An antibody at this site has to meet several kinds of chemistry at once: glutamates that are costly to bury without a partner, hydrophobic side chains, and the polar backbone of a loop and a strand. The target is a beta-lactamase-related domain-containing protein from a Nitrospirota bacterium, possibly a single domain of it, and the binder is an antibody Fv. All structures and outcomes here are computed, so any statement about binding is a prediction from a modelled interface and not a measurement.

Target sequence: MKHKLKGNYEREREVWLDGERLDPKPSQKYHNHSPDGFNWGYLGSGCAQLALAIMLKLTGEAVGYQMFKEKVIAGLPQGESFEIEFEL

Starting design: VH: EVQLVQSGAEVKKPGASVKVSCKASGYTSTSNAFHWVRQAPGQGLEWMGRILLDSGNTNYAQKFQGRVTMTRDTSISTAYMELSRLRSDDTAVYYCARRYFAYWGQGTLVTVSS VL: QSVLTQPPSVSEAPRQRVTISCSGSSSNIVISSVHWYQQLPGKAPKLLIYYNDKRAAGVSDRFSGSKSGTSASLAISGLQSEDEADYYCAATDVSLRAWVFGGGTKLTVL

Predicted structure:
Amino acid sequence: MKHKLKGNYEREREVWLDGERLDPKPSQKYHNHSPDGFNWGYLGSGCAQLALAIMLKLTGEAVGYQMFKEKVIAGLPQGESFEIEFEL
Amino acid sequence: EVQLVQSGAEVKKPGASVKVSCKASGYTSTSNAFHWVRQAPGQGLEWMGRILLDSGNTNYAQKFQGRVTMTRDTSISTAYMELSRLRSDDTAVYYCARRYFAYWGQGTLVTVSS
Amino acid sequence: QSVLTQPPSVSEAPRQRVTISCSGSSSNIVISSVHWYQQLPGKAPKLLIYYNDKRAAGVSDRFSGSKSGTSASLAISGLQSEDEADYYCAATDVSLRAWVFGGGTKLTVL
Repeated sequence: MKHKLKGNYEREREVWLDGERLDPKPSQKYHNHSPDGFNWGYLGSGCAQLALAIMLKLTGEAVGYQMFKEKVIAGLPQGESFEIEFEL
Repeated sequence: EVQLVQSGAEVKKPGASVKVSCKASGYTSTSNAFHWVRQAPGQGLEWMGRILLDSGNTNYAQKFQGRVTMTRDTSISTAYMELSRLRSDDTAVYYCARRYFAYWGQGTLVTVSS
Repeated sequence: QSVLTQPPSVSEAPRQRVTISCSGSSSNIVISSVHWYQQLPGKAPKLLIYYNDKRAAGVSDRFSGSKSGTSASLAISGLQSEDEADYYCAATDVSLRAWVFGGGTKLTVL
């Protein structure tokens, strides 16, 4: 199943998953990698937080989020807005 | 609205370096990327890399790694691209661009000849 | 050799429709959005289409973009002589962690 992910770097790095704003708080409550919320384009805590939030939202589980970070999130354009499609 | 104004044309000899500037106006954010793209005569567009204004972090295309240096001065909203050890096939128009290349500078012709 | 492959040239008669392809891979077109640019002779490129299918401000609805699998397409309907230009696609490549451009397509309106 294809999903759409959008990041708006200039609007406080807000993220939209399948047309819905992705709130950092639920994934932070599960495991707080990044108190400042989401980031992308490198291997770091904001990117881990984003990957965790996506996996929890789409699958209900954290399984595989570090691999998703490495394969997808870290390759996004750091410091810039983006719009991508992906499949789990 | 964003305008990108680049420094003027340059003529260089092989082995020299060139530094091109790109000044943004009509824009107040310090967290944006400045991209550099070149185009040799009769050829296509080639991404060289980018610098983030807010952090100074850089990402260079592999082809230019070790020859290109990108810097910025946030106080004057200006990005710089320096290409060293020039050779004749570096002759091209060098563009700065921003925001998935929605905004382009006017281009800077760099000619490398003996 | 461009990471994204475009035909070097295409041609079509006035008032007709043409498509320009951009072929890539799972590390770029499949996952990343595709953007399209028009470059008139002696000018900087101009954004036409962004995020696969959105038209930039002021761009005629004769221009449209689409994406399927590893390929993206720019379509131009109602061809006019002023559409003669070079056209480029671009996307990020998540494996290279870089922006990549297609090799460009010269459009001739016969």

Residues are numbered sequentially along each chain, without an antibody numbering scheme. At the start, the heavy chain meets target Tyr9 and the loop from Gln78 to Glu80. The light chain covers target Gly75, Pro77 and the strand from Phe82 to Phe86.

Round 1 changes heavy-chain Asp54 to Leu, light-chain Ile31 to Phe and light-chain Tyr51 to Leu, and scores far below the start. Asp54 originally hydrogen-bonds to target Tyr9, Ile31 rests against target Val72, Ile84 and Phe86, and Tyr51 lies on target Phe82 and Glu83. The variant has no reliable placement, so the loss cannot be traced to any one edit.

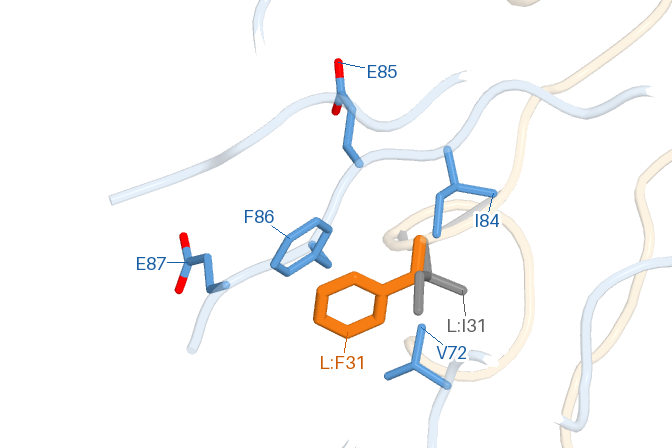
Light-chain Ile31 to Phe, laid onto the earlier pose, with the old side chain gray, the new one orange and target Val72, Ile84, Glu85 and Phe86 blue. Here and below, any dashes link polar atoms that lie close in one sampled model; the text counts only contacts that most of the models share.

Round 2 combines heavy-chain Asn32 to Ser, heavy-chain Leu52 to Phe and light-chain Ser32 to Ile. The modelled interaction gets much weaker, and the binding mode becomes uncertain. Of the original residues, only Leu52 makes firm contact, against target Gln78 and Gly79. A phenyl ring may be too bulky there, though that edit is not tested alone.

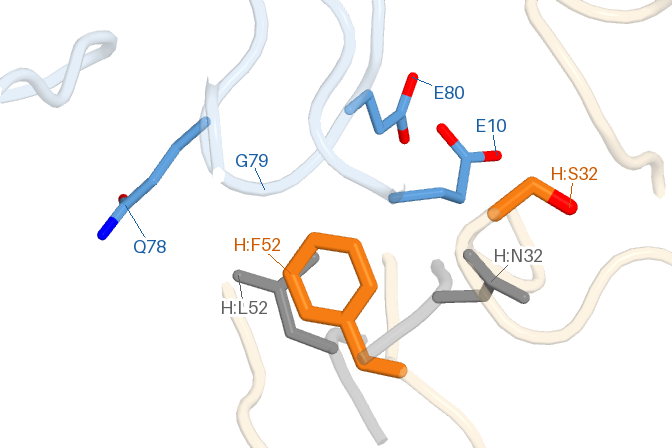
Heavy-chain Leu52 to Phe and Asn32 to Ser, with target Glu10, Gln78, Gly79 and Glu80.

In round 3, heavy-chain Asp54 to Asn scores about level with the start and is not kept. The hydrogen bond to target Tyr9 fades to a marginal contact, which suggests that neither this bond nor the negative charge contributes much.

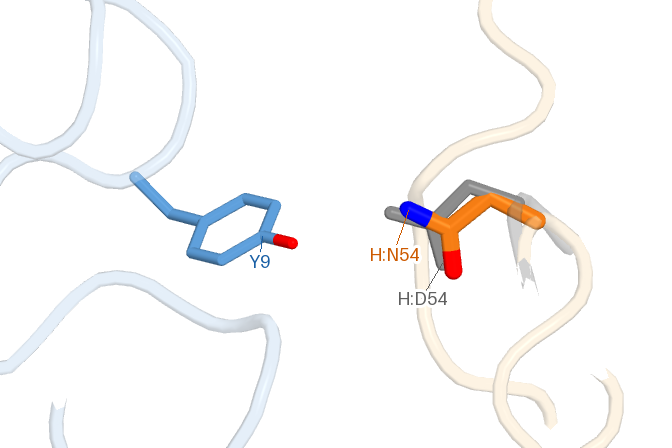
Heavy-chain Asp54 to Asn beside target Tyr9.

Round 4 tries light-chain Ser33 to His, which scores far below the start. The serine hydrogen-bonds to the backbone of target Glu83, whereas the histidine variant cannot be placed with confidence. Such a close approach to the strand probably leaves too little room for a ring.

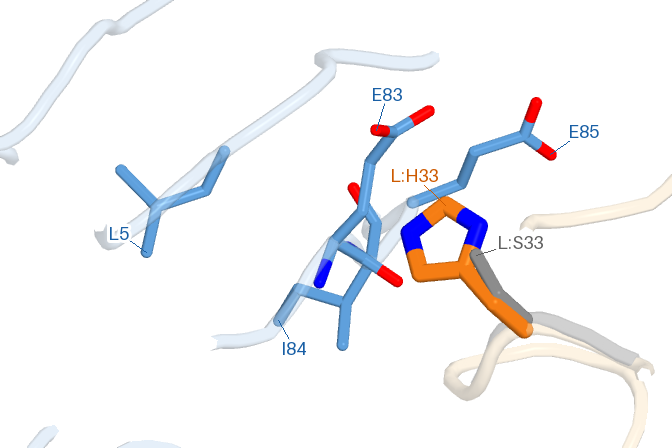
Light-chain Ser33 to His, laid onto the earlier pose, with target Leu5, Glu83, Ile84 and Glu85.

Heavy-chain Ser31 to Thr, heavy-chain Arg50 to Met and light-chain Arg97 to Ala make up round 5, and the modelled interaction weakens sharply. Beforehand, Ser31 has no consistent contact, Arg50 grazes target Gln78, and Arg97 grazes target Glu70, Ala74 and Gly75. These light contacts do not explain why the variant lacks a dependable pose.

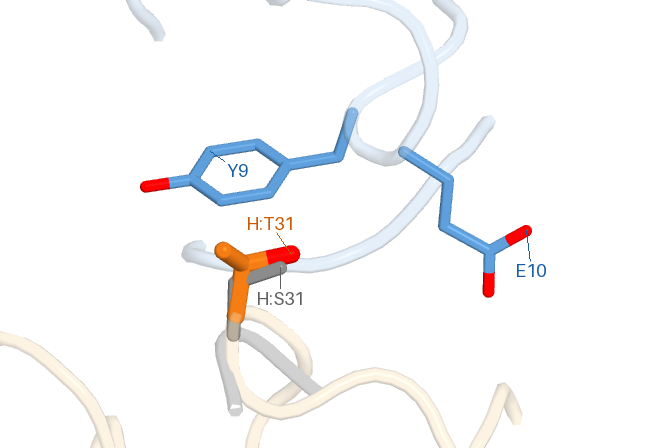
Heavy-chain Ser31 to Thr near target Tyr9 and Glu10.

Round 6 changes heavy-chain Tyr100 to Arg and scores above the start, becoming the best design so far. The tyrosine in CDR-H3 has no lasting contact, while the arginine just reaches target Glu80 and Ser81. A positive charge near that glutamate plausibly helps, even without a salt bridge at this stage.

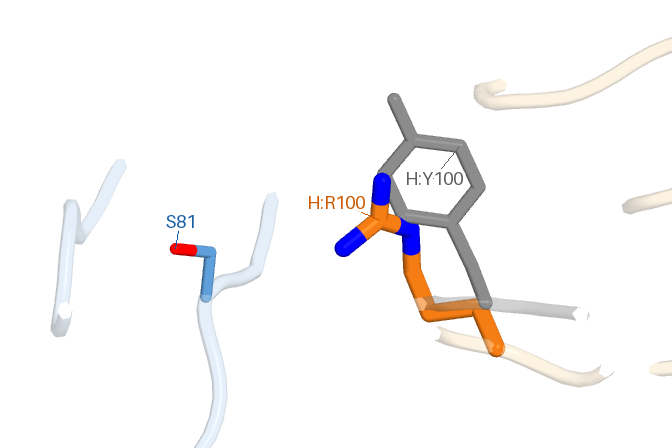
Heavy-chain Tyr100 to Arg beside target Ser81.

With heavy-chain Leu52 to Tyr, light-chain Asp93 to Ser and light-chain Arg97 to Ser, round 7 scores far below the best design so far. In that design, Leu52 covers target Gln78 and Gly79, Asp93 brushes target Gly75, and Arg97 hydrogen-bonds to the backbone of target Glu70. No convincing pose remains. As in earlier rounds, both a ring in place of Leu52 and the loss of Arg97 are suspects.

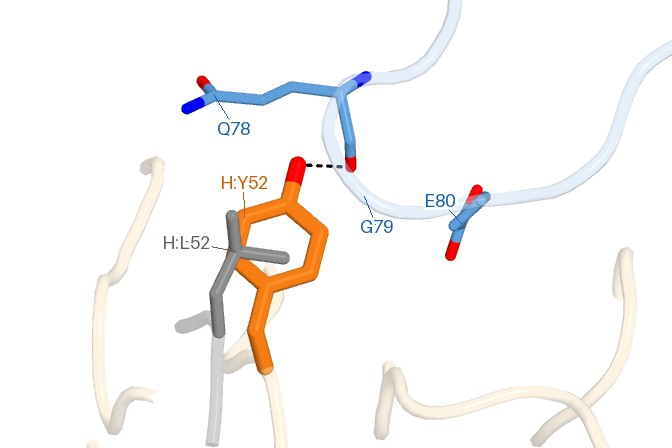
Heavy-chain Leu52 to Tyr with target Gln78, Gly79 and Glu80.

Round 8 makes one edit, light-chain Tyr51 to Glu, and the modelled interaction gets weaker. The ring's contact with target Phe82 and Glu83 gives way to a carboxylate close to Glu83. Lost packing and charge repulsion likely outweigh a backbone hydrogen bond gained between light-chain Ser33 and that glutamate.

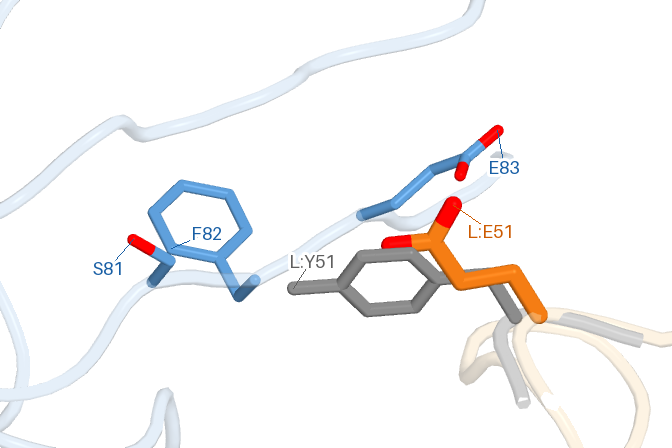
Light-chain Tyr51 to Glu with target Ser81, Phe82 and Glu83.

Round 9 brings heavy-chain Asn32 to Thr, Leu52 to Val and Arg99 to Lys. It scores above the best design so far, and all three edits carry forward. Asn32 leans on target Tyr9 by this point, and Thr32 leans on target Glu10 instead. The smaller Val52 still covers target Gln78 and Gly79, and Lys99 adds a faint contact with target Glu80. Heavy-chain His35 now packs against that glutamate, and heavy-chain Arg100 gains a backbone hydrogen bond to it. The loops may be seating more closely, but the credit belongs to the set.

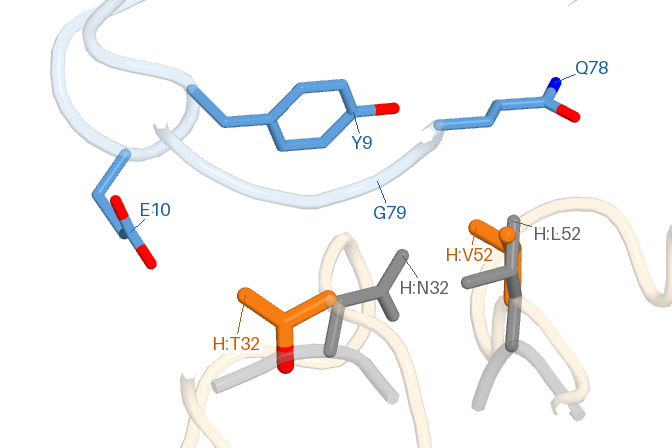
Heavy-chain Leu52 to Val and Asn32 to Thr, with target Tyr9, Glu10, Gln78 and Gly79.

In round 10, light-chain Ile31 to Val scores far below the best design so far. Isoleucine nestles among target Val72, Ile84 and Phe86 while its backbone pairs with target Glu85. Valine, one carbon shorter, only skims the strand and loses that hydrogen bond. Filling this hydrophobic patch appears to hold the backbone in position too.

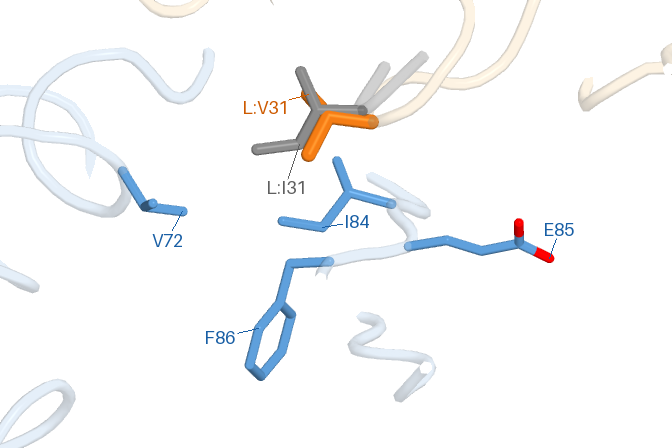
Light-chain Ile31 to Val with target Val72, Ile84, Glu85 and Phe86.

Light-chain Lys54 to Arg, in round 11, makes the modelled interaction stronger and is kept. The lysine forms a salt bridge with target Glu83 at the start but hardly reaches it in the best design so far. Arginine restores the bridge, probably through its longer reach and broad charged group, despite lying near positively charged target Lys6. Light-chain Thr92 also settles against target Pro77.

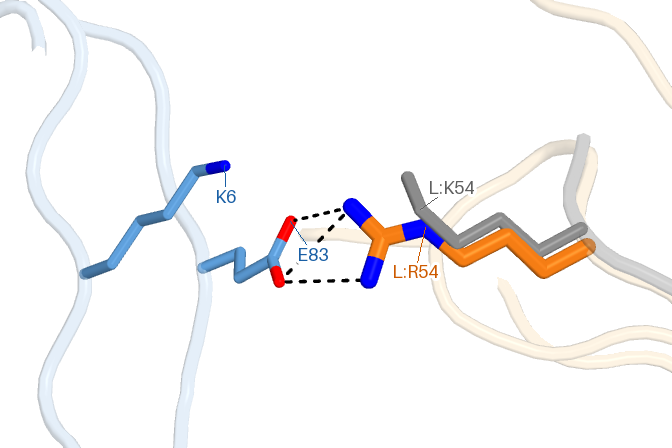
Light-chain Lys54 to Arg with target Lys6 and Glu83.

Round 12 changes heavy-chain Ser29 to Phe, leaves the modelled interaction essentially unchanged and is set aside. Neither residue makes steady contact, so the added hydrophobic surface apparently finds no partner.

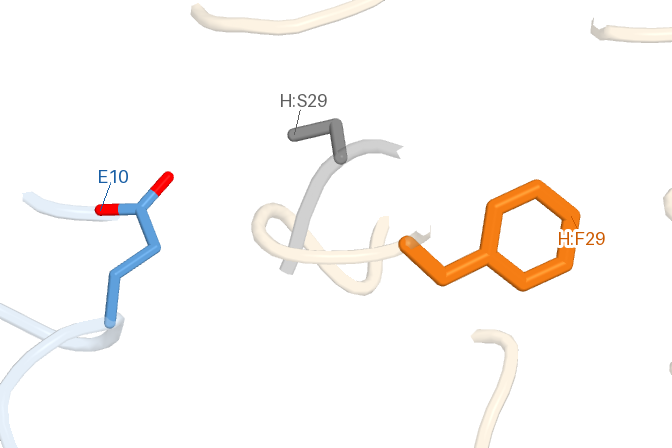
Heavy-chain Ser29 to Phe, shown with target Glu10.

Round 13 combines heavy-chain Arg50 to Glu, heavy-chain Ser55 to Asp and light-chain Arg54 to Val, and scores far below the best design so far. The edits remove Arg50's hydrogen bond to target Gln78 and Arg54's salt bridge to target Glu83, while Ser55 has no regular contact to lose. The variant's pose is unreliable. Shifting so much charge toward negative probably suits this glutamate-rich surface poorly.

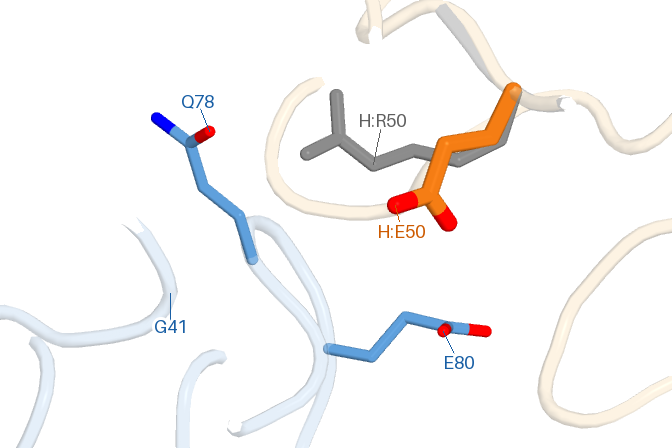
Heavy-chain Arg50 to Glu, laid onto the earlier pose, with target Gly41, Gln78 and Glu80.

In round 14, light-chain Arg97 to Gln makes the modelled interaction much weaker. The arginine now lies along target Leu43, Ala74 and Gly75 and hydrogen-bonds to the backbone of target Glu70. Glutamine keeps only glancing contact with Ala74 and Gly75, apparently lacking the reach for both jobs. Losing Arg97 may therefore have contributed in rounds 5 and 7 as well.

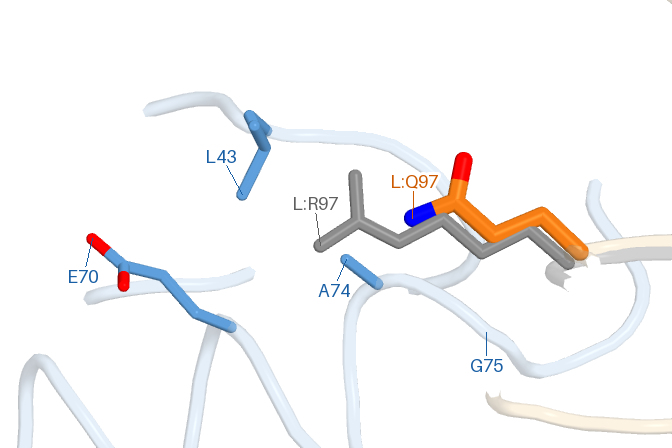
Light-chain Arg97 to Gln with target Leu43, Glu70, Ala74 and Gly75.

Round 15 tries heavy-chain Arg100 to Ile, which scores below the best design so far. The backbone hydrogen bond to target Glu80 survives, but the bond to the backbone of target Ser81 goes. A new salt bridge between heavy-chain Lys99 and target Glu10 does not make up the difference. Together with round 6, this suggests that arginine's charged, hydrogen-bonding tip matters here.

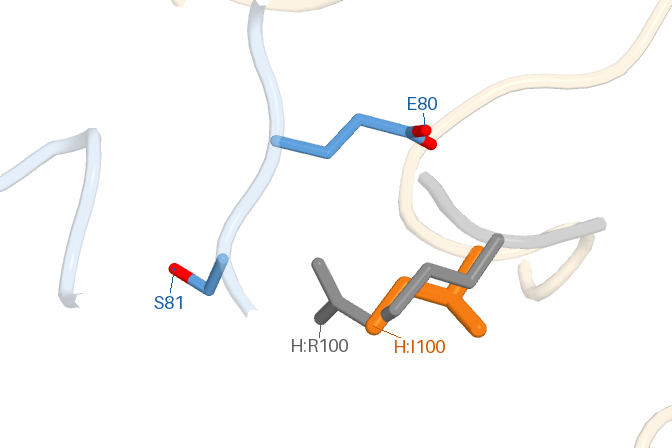
Heavy-chain Arg100 to Ile with target Glu80 and Ser81.

Round 16 changes heavy-chain Arg50 to Ser, scores above the best design so far and is kept. Serine gives up the hydrogen bond to target Gln78 and makes no stable contact itself. However, heavy-chain Asn57 takes over that bond, and heavy-chain Arg100 gains a salt bridge with target Glu80. Removing a bulky cation may let these residues settle. It also suggests that losing Arg50 need not be what hurts in rounds 5 and 13.

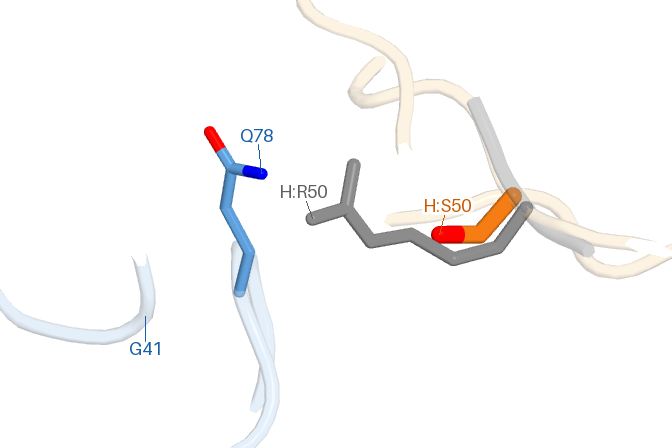
Heavy-chain Arg50 to Ser with target Gly41 and Gln78.

The round 16 design is the best overall, scoring far above the start with a confidently predicted interface. It carries heavy-chain Asn32 to Thr, Arg50 to Ser, Leu52 to Val, Arg99 to Lys and Tyr100 to Arg, plus light-chain Lys54 to Arg.

Final design: VH: EVQLVQSGAEVKKPGASVKVSCKASGYTSTSTAFHWVRQAPGQGLEWMGSIVLDSGNTNYAQKFQGRVTMTRDTSISTAYMELSRLRSDDTAVYYCARKRFAYWGQGTLVTVSS VL: QSVLTQPPSVSEAPRQRVTISCSGSSSNIVISSVHWYQQLPGKAPKLLIYYNDRRAAGVSDRFSGSKSGTSASLAISGLQSEDEADYYCAATDVSLRAWVFGGGTKLTVL

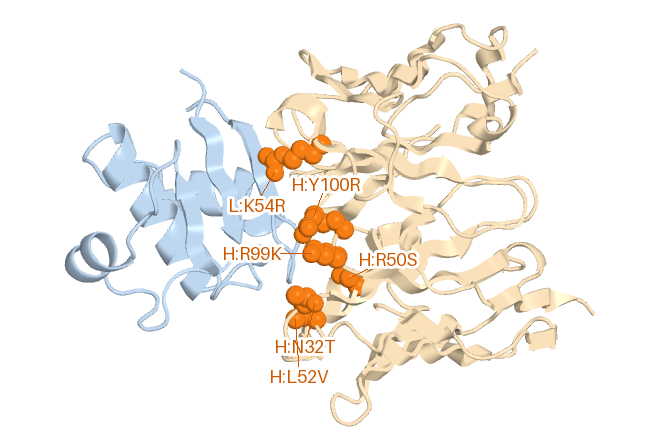
The whole final complex, with the target pale blue, the binder pale orange and side chains that differ from the start as orange spheres.

On the light chain, the predictions favor Ile31 filling the patch at target Val72, Ile84 and Phe86, a small Ser33 bonding to the strand backbone, and an aromatic Tyr51 over target Phe82. They also favor two arginines, Arg54 pairing with target Glu83 and Arg97 reaching the backbone of target Glu70. On the heavy chain, they favor Arg100 alongside His35 at target Glu80, and a small Ser50, with Asn57 bonding to target Gln78. A compact Val52 against target Gln78 and Gly79 is supported only in combination with other edits.

The predictions argue against shortening light-chain Ile31 or Arg97, putting a ring in place of light-chain Ser33, setting an acid beside target Glu83 and, less certainly, using an aromatic residue at heavy-chain position 52. They favor positive charge where it can reach a glutamate or a backbone oxygen, but heavy-chain position 50 shows that even a hydrogen-bonded arginine can be worth giving up.